# Editing a minibinder against a bacterial EVE domain

The target is a bacterial EVE domain-containing protein, possibly one domain of a longer chain. The site is a short helix and nearby loops, approached by an 85-residue helical minibinder.

Target sequence: MSYWILKSEPTTYSFDNLVKDKKATWDGIRNPQALLHIRSMKKKDLAMIYHSNEGKCIVGLAEIISEPYPDPKLKEAKFAVIDLIPKYRLKKPVTLSEIKANPKLSELKLVRQSRLSVIPVPEAMWYELLKMAGEK

Starting binder: EEETEEEEEEDEAFFERNRAGFMKQVKAQAKKGGLTAQQIVAKAMLKFFDEEYDGDDEAADKFLEKNMDKLFAMFYAMLDEVLNQ

All structures and binding effects here are inferred by computation, not observed. Each design edits the parent sequence, the best binder so far. Residues belong to the binder unless assigned to the target.

## 1. Ala20→Gly + Gln39→Glu

Problem: Ala20 has no steady target contact, while Gln39, on helix 2, hydrogen-bonds to the backbone of target Ser40 and Met41. What does an acid do here?

Solution: Predicted binding is reduced. Glu39 gains a salt bridge with target Lys42 but loses the backbone bonds, perhaps because it cannot donate hydrogen bonds. Glycine may also weaken helix 1.

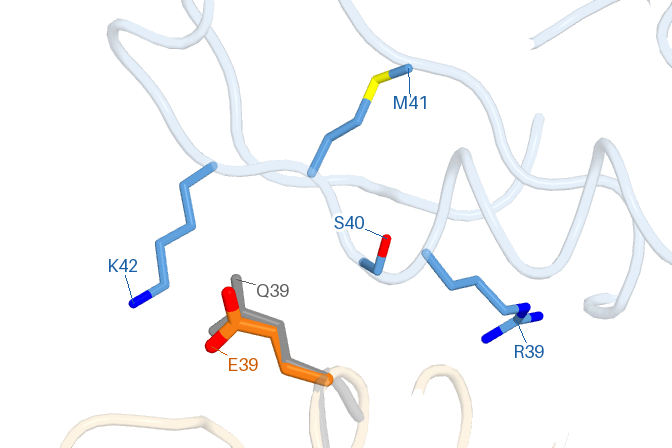
Gln39→Glu near target Ser40, Met41 and Lys42, with the old side chain gray, the new one orange and target residues blue. Each close-up shows one of several predicted models, with close polar atoms joined by dashes; the text counts only contacts that most of the models share.

## 2. Ala42→Arg + Lys43→Ser + Leu64→Tyr

Problem: Ala42 rests against target Leu36 and Arg39, Lys43 against target Ser40, and Leu64 against target Pro32, Gln33 and Leu36. Can these positions change size?

Solution: The design scores far below the parent sequence, with no reliable placement. Arginine and tyrosine may crowd target Leu36.

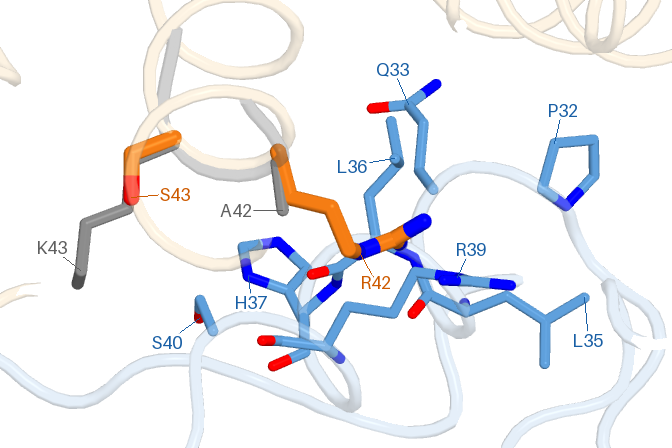
Ala42→Arg + Lys43→Ser, overlaid on the parent's pose, near target Leu36, Arg39 and Ser40.

## 3. Asp57→Arg + Glu65→Gln

Problem: On helix 3, Asp57 bonds through its backbone to target Gln33 and touches target Gln113. Glu65 grazes target Pro32. How does removing both acids play out?

Solution: It is predicted to be strongly deleterious. Gln65 makes a backbone hydrogen bond with target Lys78, but Arg57 only brushes the two glutamines. A long, positive side chain may fit poorly near target Arg115.

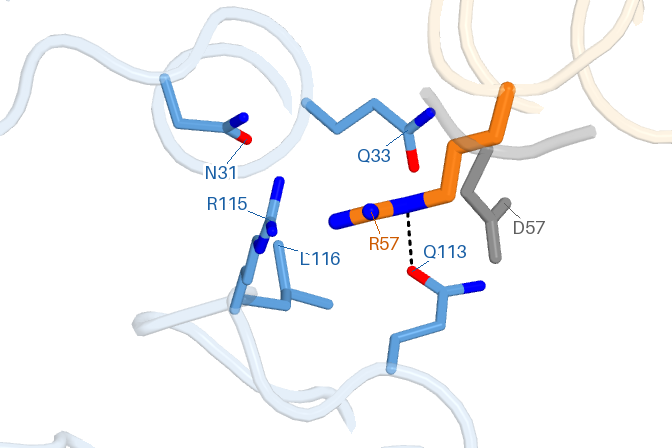
Asp57→Arg near target Gln33, Gln113 and Arg115.

## 4. Gln29→Phe + Ala30→Val + Asp80→Ala

Problem: None of these residues steadily touches the target. Does making them more hydrophobic matter?

Solution: Predicted binding is improved, and this becomes the parent sequence. The new residues also stay off the target, but Gln38 now meets target Pro68, and Asp69 nears the like-charged target Glu76. These contacts do not clearly explain the gain; the binder's own packing may contribute.

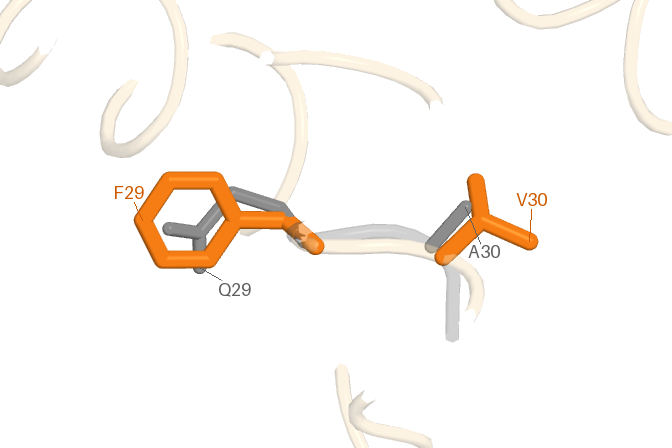
Gln29→Phe + Ala30→Val, with no target residue close enough to draw.

## 5. Lys43→Glu + Met45→Arg + Leu46→Glu

Problem: Lys43 touches target Ser40, Met45 touches target Leu36, and Leu46 lies against target Gln33, Leu36 and His37. How do these new charges fare?

Solution: The calculation strongly disfavors them and finds no dependable pose. Burying charges against a leucine is probably costly.

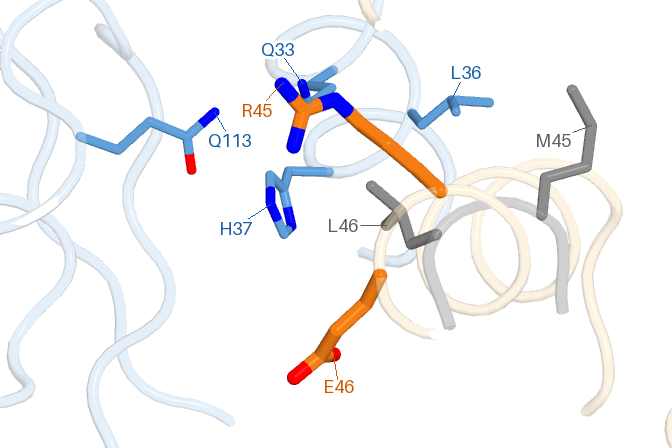
Met45→Arg + Leu46→Glu, overlaid on the parent's pose, near target Gln33, Leu36 and His37.

## 6. Ala60→Ile + Phe72→Leu

Problem: Ala60 hardly reaches target Gln33, while Phe72 covers target Leu36 and Arg39. What if one grows and the other shrinks?

Solution: The pair is predicted to be beneficial and is carried forward. Ile60 packs against target Gln33, plausibly filling a gap. Leu72 keeps target Arg39, although it and Leu64 both leave target Leu36.

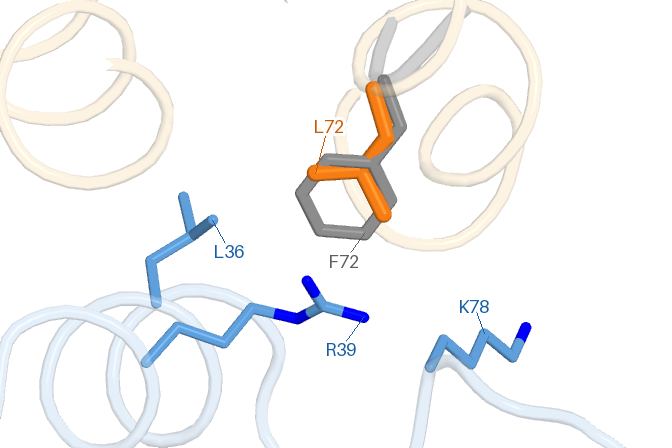
Phe72→Leu near target Leu36, Arg39 and Lys78.

## 7. Met45→Tyr + Leu46→Val + Asp61→His

Problem: Met45 and Leu46 flank target Leu36. Asp61 hydrogen-bonds to target Asn31 and Gln33 and touches target Pro32. Do different shapes suit these places?

Solution: Predicted binding is sharply reduced, and the placement is uncertain. The edits may disturb both the hydrophobic fit and the hydrogen bonds.

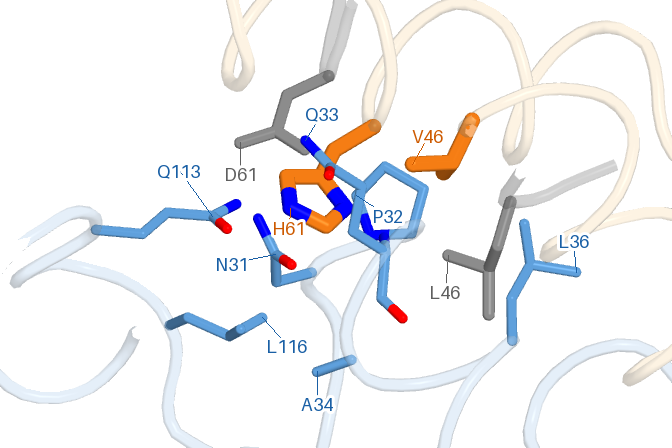
Leu46→Val + Asp61→His, overlaid on the parent's pose, near target Asn31, Gln33 and Leu36.

## 8. Ala42→Asp + Lys43→Ile + Asp69→Gln

Problem: Ala42 contacts target Leu36, Arg39 and Ser40, Lys43 also meets that serine, and Asp69 sits near target Glu76. What does redistributing charge do?

Solution: This design scores far lower, without a trustworthy pose. Any relief from repulsion at position 69 may be outweighed by forcing an acid against target Leu36.

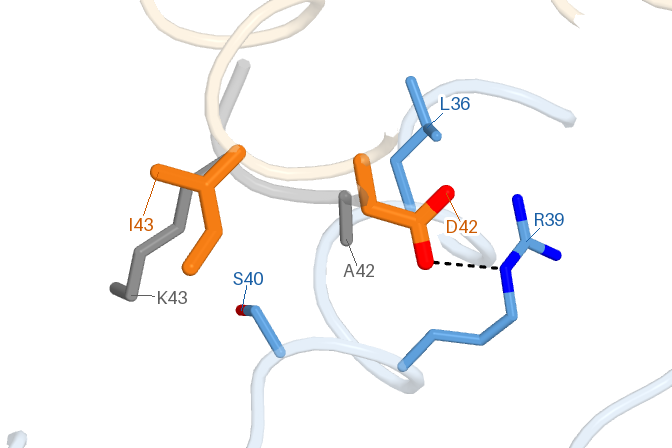
Ala42→Asp + Lys43→Ile near target Leu36, Arg39 and Ser40.

## 9. Ala42→Lys + Asp57→Asn + Met68→Phe

Problem: Ala42 faces the target helix, Asp57 hydrogen-bonds to target Gln113, and Met68 touches target Pro32, Leu36 and Lys78. How does this combination compare?

Solution: It is heavily disfavored, with no convincing complex predicted. All three charged replacements of Ala42 accompany large losses, suggesting a tight space, though none is tested alone.

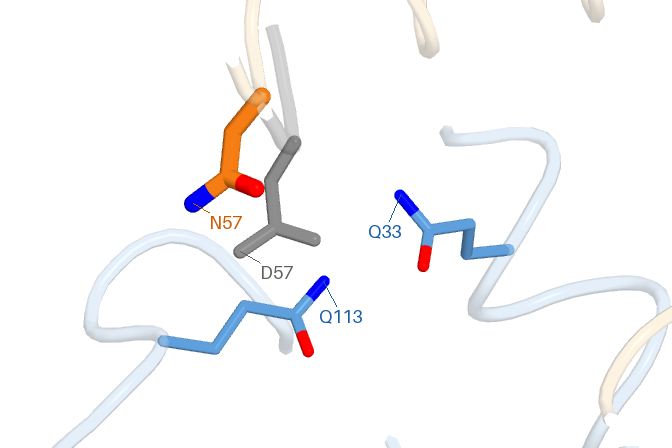
Asp57→Asn, overlaid on the parent's pose, near target Gln33 and Gln113.

## 10. Asp57→His + Asp61→Tyr

Problem: Asp57 bonds to target Gln113, and Asp61 to target Asn31 and Gln33. Can aromatic rings take over?

Solution: The swap is predicted to be highly deleterious, leaving the pose unresolved. Rings may be too bulky for this compact polar network.

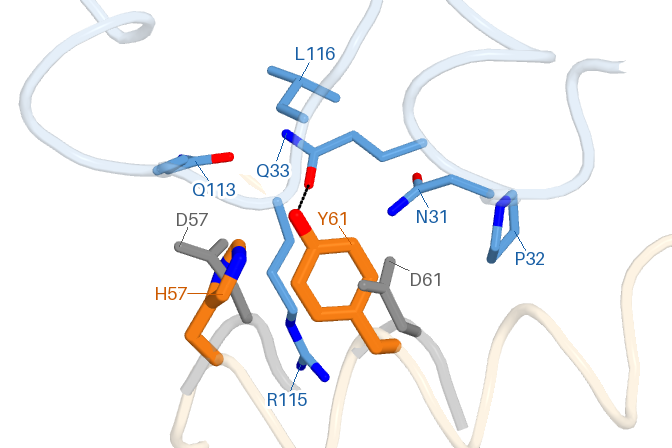
Asp57→His + Asp61→Tyr near target Asn31, Gln33 and Gln113.

## 11. Gln39→Asn + Glu52→Ala

Problem: Gln39 bonds to the backbone of target Ser40, and Glu52 has no steady target partner. What follows from shortening both?

Solution: The design scores above the parent sequence and replaces it. Asn39 bonds to the backbone of target Arg39, Ser40 and Met41. Gly34, Gln38 and Asp57 gain hydrogen bonds with target Lys42, Pro68 and Gln33, respectively, while Asp50 loses its salt bridge to target Lys109. The shorter amide may seat the binder better, though Ala52 could contribute.

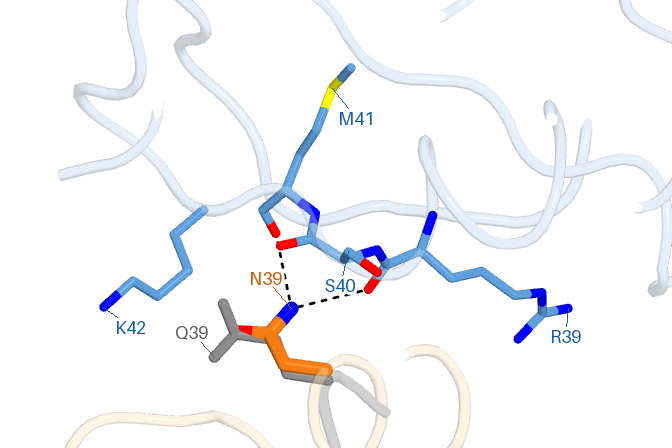
Gln39→Asn near target Arg39, Ser40, Met41 and Lys42.

## 12. Lys43→Asn + Asp61→Gln

Problem: Lys43 leans on target Ser40, and Asp61 bonds to target Asn31 and Gln33. Will neutral amides serve?

Solution: Predicted binding is greatly reduced. Asn43 scarcely reaches the serine. Gln61 keeps the bond to target Asn31, but it, Leu46, Asp57 and Ile60 all lose their hold on target Gln33, a likely cause.

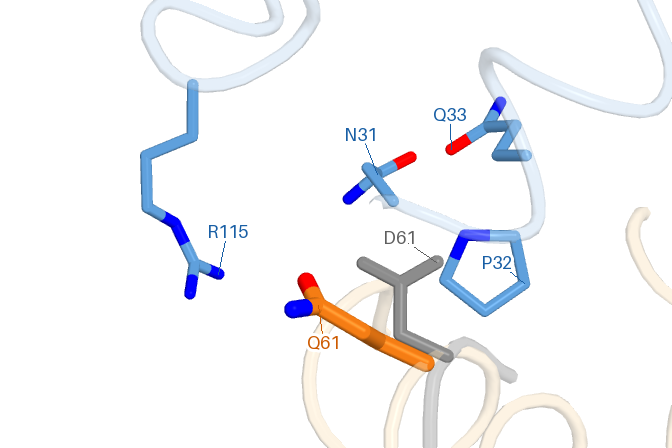
Asp61→Gln near target Asn31, Pro32 and Gln33.

## 13. Thr36→Ser + Asp57→Asn

Problem: Thr36, in a loop, skims target Glu67, while Asp57 bonds to target Gln33 and Gln113. What do these close substitutes change?

Solution: Predicted binding is essentially unchanged, so the parent sequence stays. Ser36 has no steady contact and Leu72 leaves target Arg39, but Asn57 keeps both bonds. Charge seems dispensable at position 57, which shifts suspicion in design 9 toward Lys42 and Phe68.

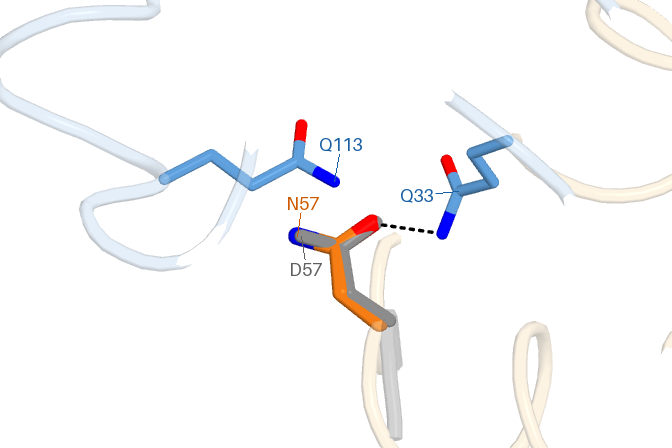
Asp57→Asn near target Gln33 and Gln113.

## 14. Asn39→Gln + Leu64→Val + Leu72→Lys

Problem: Asn39 bonds to the target backbone, Leu64 touches target Pro32, and Leu72 touches target Arg39. How do these edits fare together?

Solution: They score far below the parent sequence and yield no reliable pose. Earlier parents accommodate Gln39, so valine's shorter reach or lysine's repulsion of target Arg39 seems more responsible.

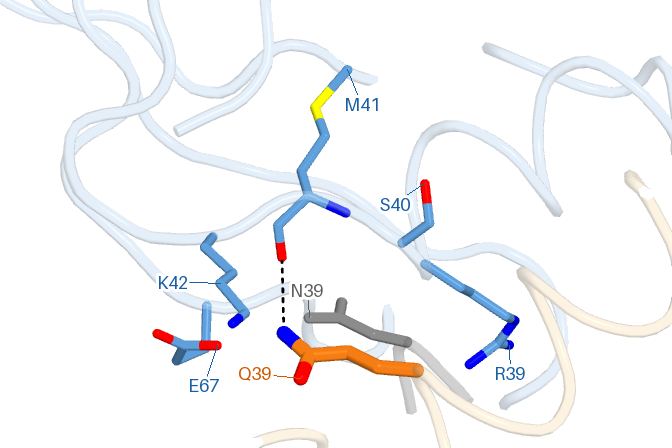
Asn39→Gln near target Arg39, Ser40, Met41 and Lys42.

## 15. Gln38→Leu + Asp69→Asn

Problem: Gln38 packs against target Pro68 and bonds to its backbone, while Asp69 lies near target Glu76. What is the effect of less polar side chains?

Solution: The calculation strongly disfavors the pair and cannot place the binder with confidence. Leucine's side chain cannot hydrogen-bond, which may cost more than removing the like charge saves.

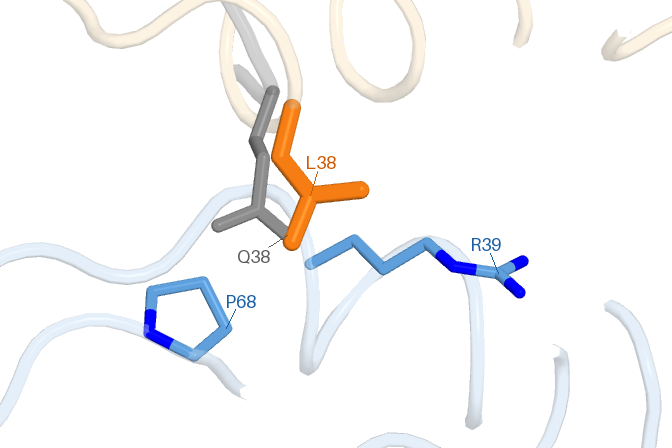
Gln38→Leu near target Arg39 and Pro68.

## 16. Asp61→Glu + Leu64→Glu

Problem: Asp61 bonds to target Asn31 and Gln33, and both it and Leu64 touch target Pro32. How do two glutamates compare?

Solution: They are predicted to be severely deleterious. Glu64 bonds to target Gln33, but Glu61 only grazes the site, and Asp57 loses both hydrogen bonds. Keeping the charge at position 61 apparently does not suffice to preserve this network.

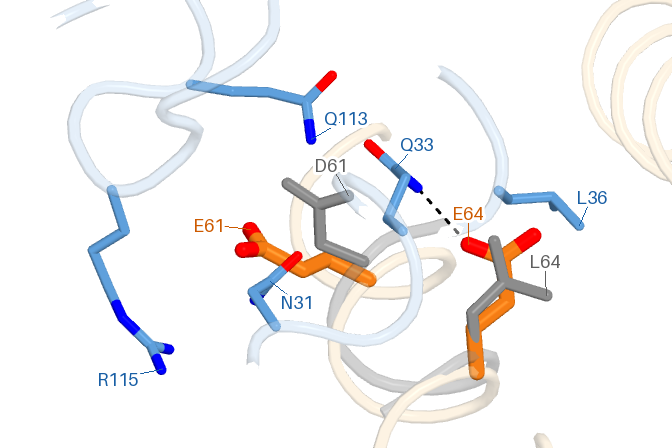
Asp61→Glu + Leu64→Glu, with the parent overlaid on the new pose, near target Asn31, Gln33 and Gln113.

## What the predictions favor

Design 11 is the best overall, scoring far above the start with a confidently modelled interface. It carries Gln29→Phe + Ala30→Val + Gln39→Asn + Glu52→Ala + Ala60→Ile + Phe72→Leu + Asp80→Ala.

Final binder: EEETEEEEEEDEAFFERNRAGFMKQVKAFVKKGGLTAQNIVAKAMLKFFDEAYDGDDEAIDKFLEKNMDKLLAMFYAMLAEVLNQ

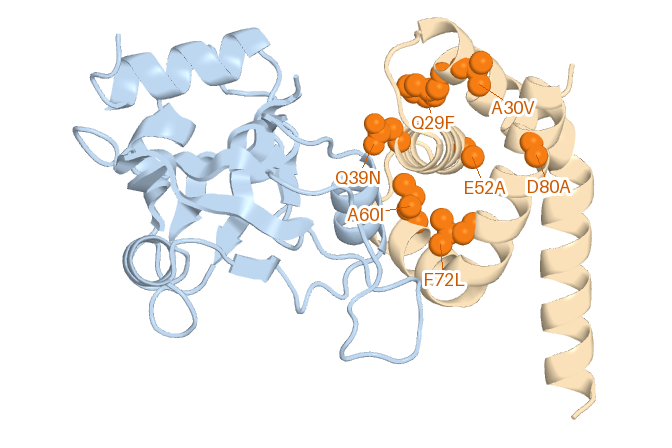
The final complex, with the target pale blue, the binder pale orange and side chains that differ from the start as orange spheres.

The predictions favor a nonpolar center: small Ala42, with Met45, Leu46 and Met68, around target Leu36. Beside it, Ile60, Leu64 and Leu72 pack against target Gln33, Pro32 and Arg39, respectively, and Lys43 reaches target Ser40.

At the edges, they favor polar groups of the appropriate length. Gln38 and Asn39 bond to the target backbone, Asp61 to target Asn31 and Gln33, and Asp or Asn at position 57 to target Gln33 and Gln113.

Because every design combines edits, single-residue preferences remain inferences. The patterns to avoid are charge or extra bulk around target Leu36, longer or aromatic side chains at positions 57 and 61, and giving up the backbone hydrogen bonds at positions 38 and 39.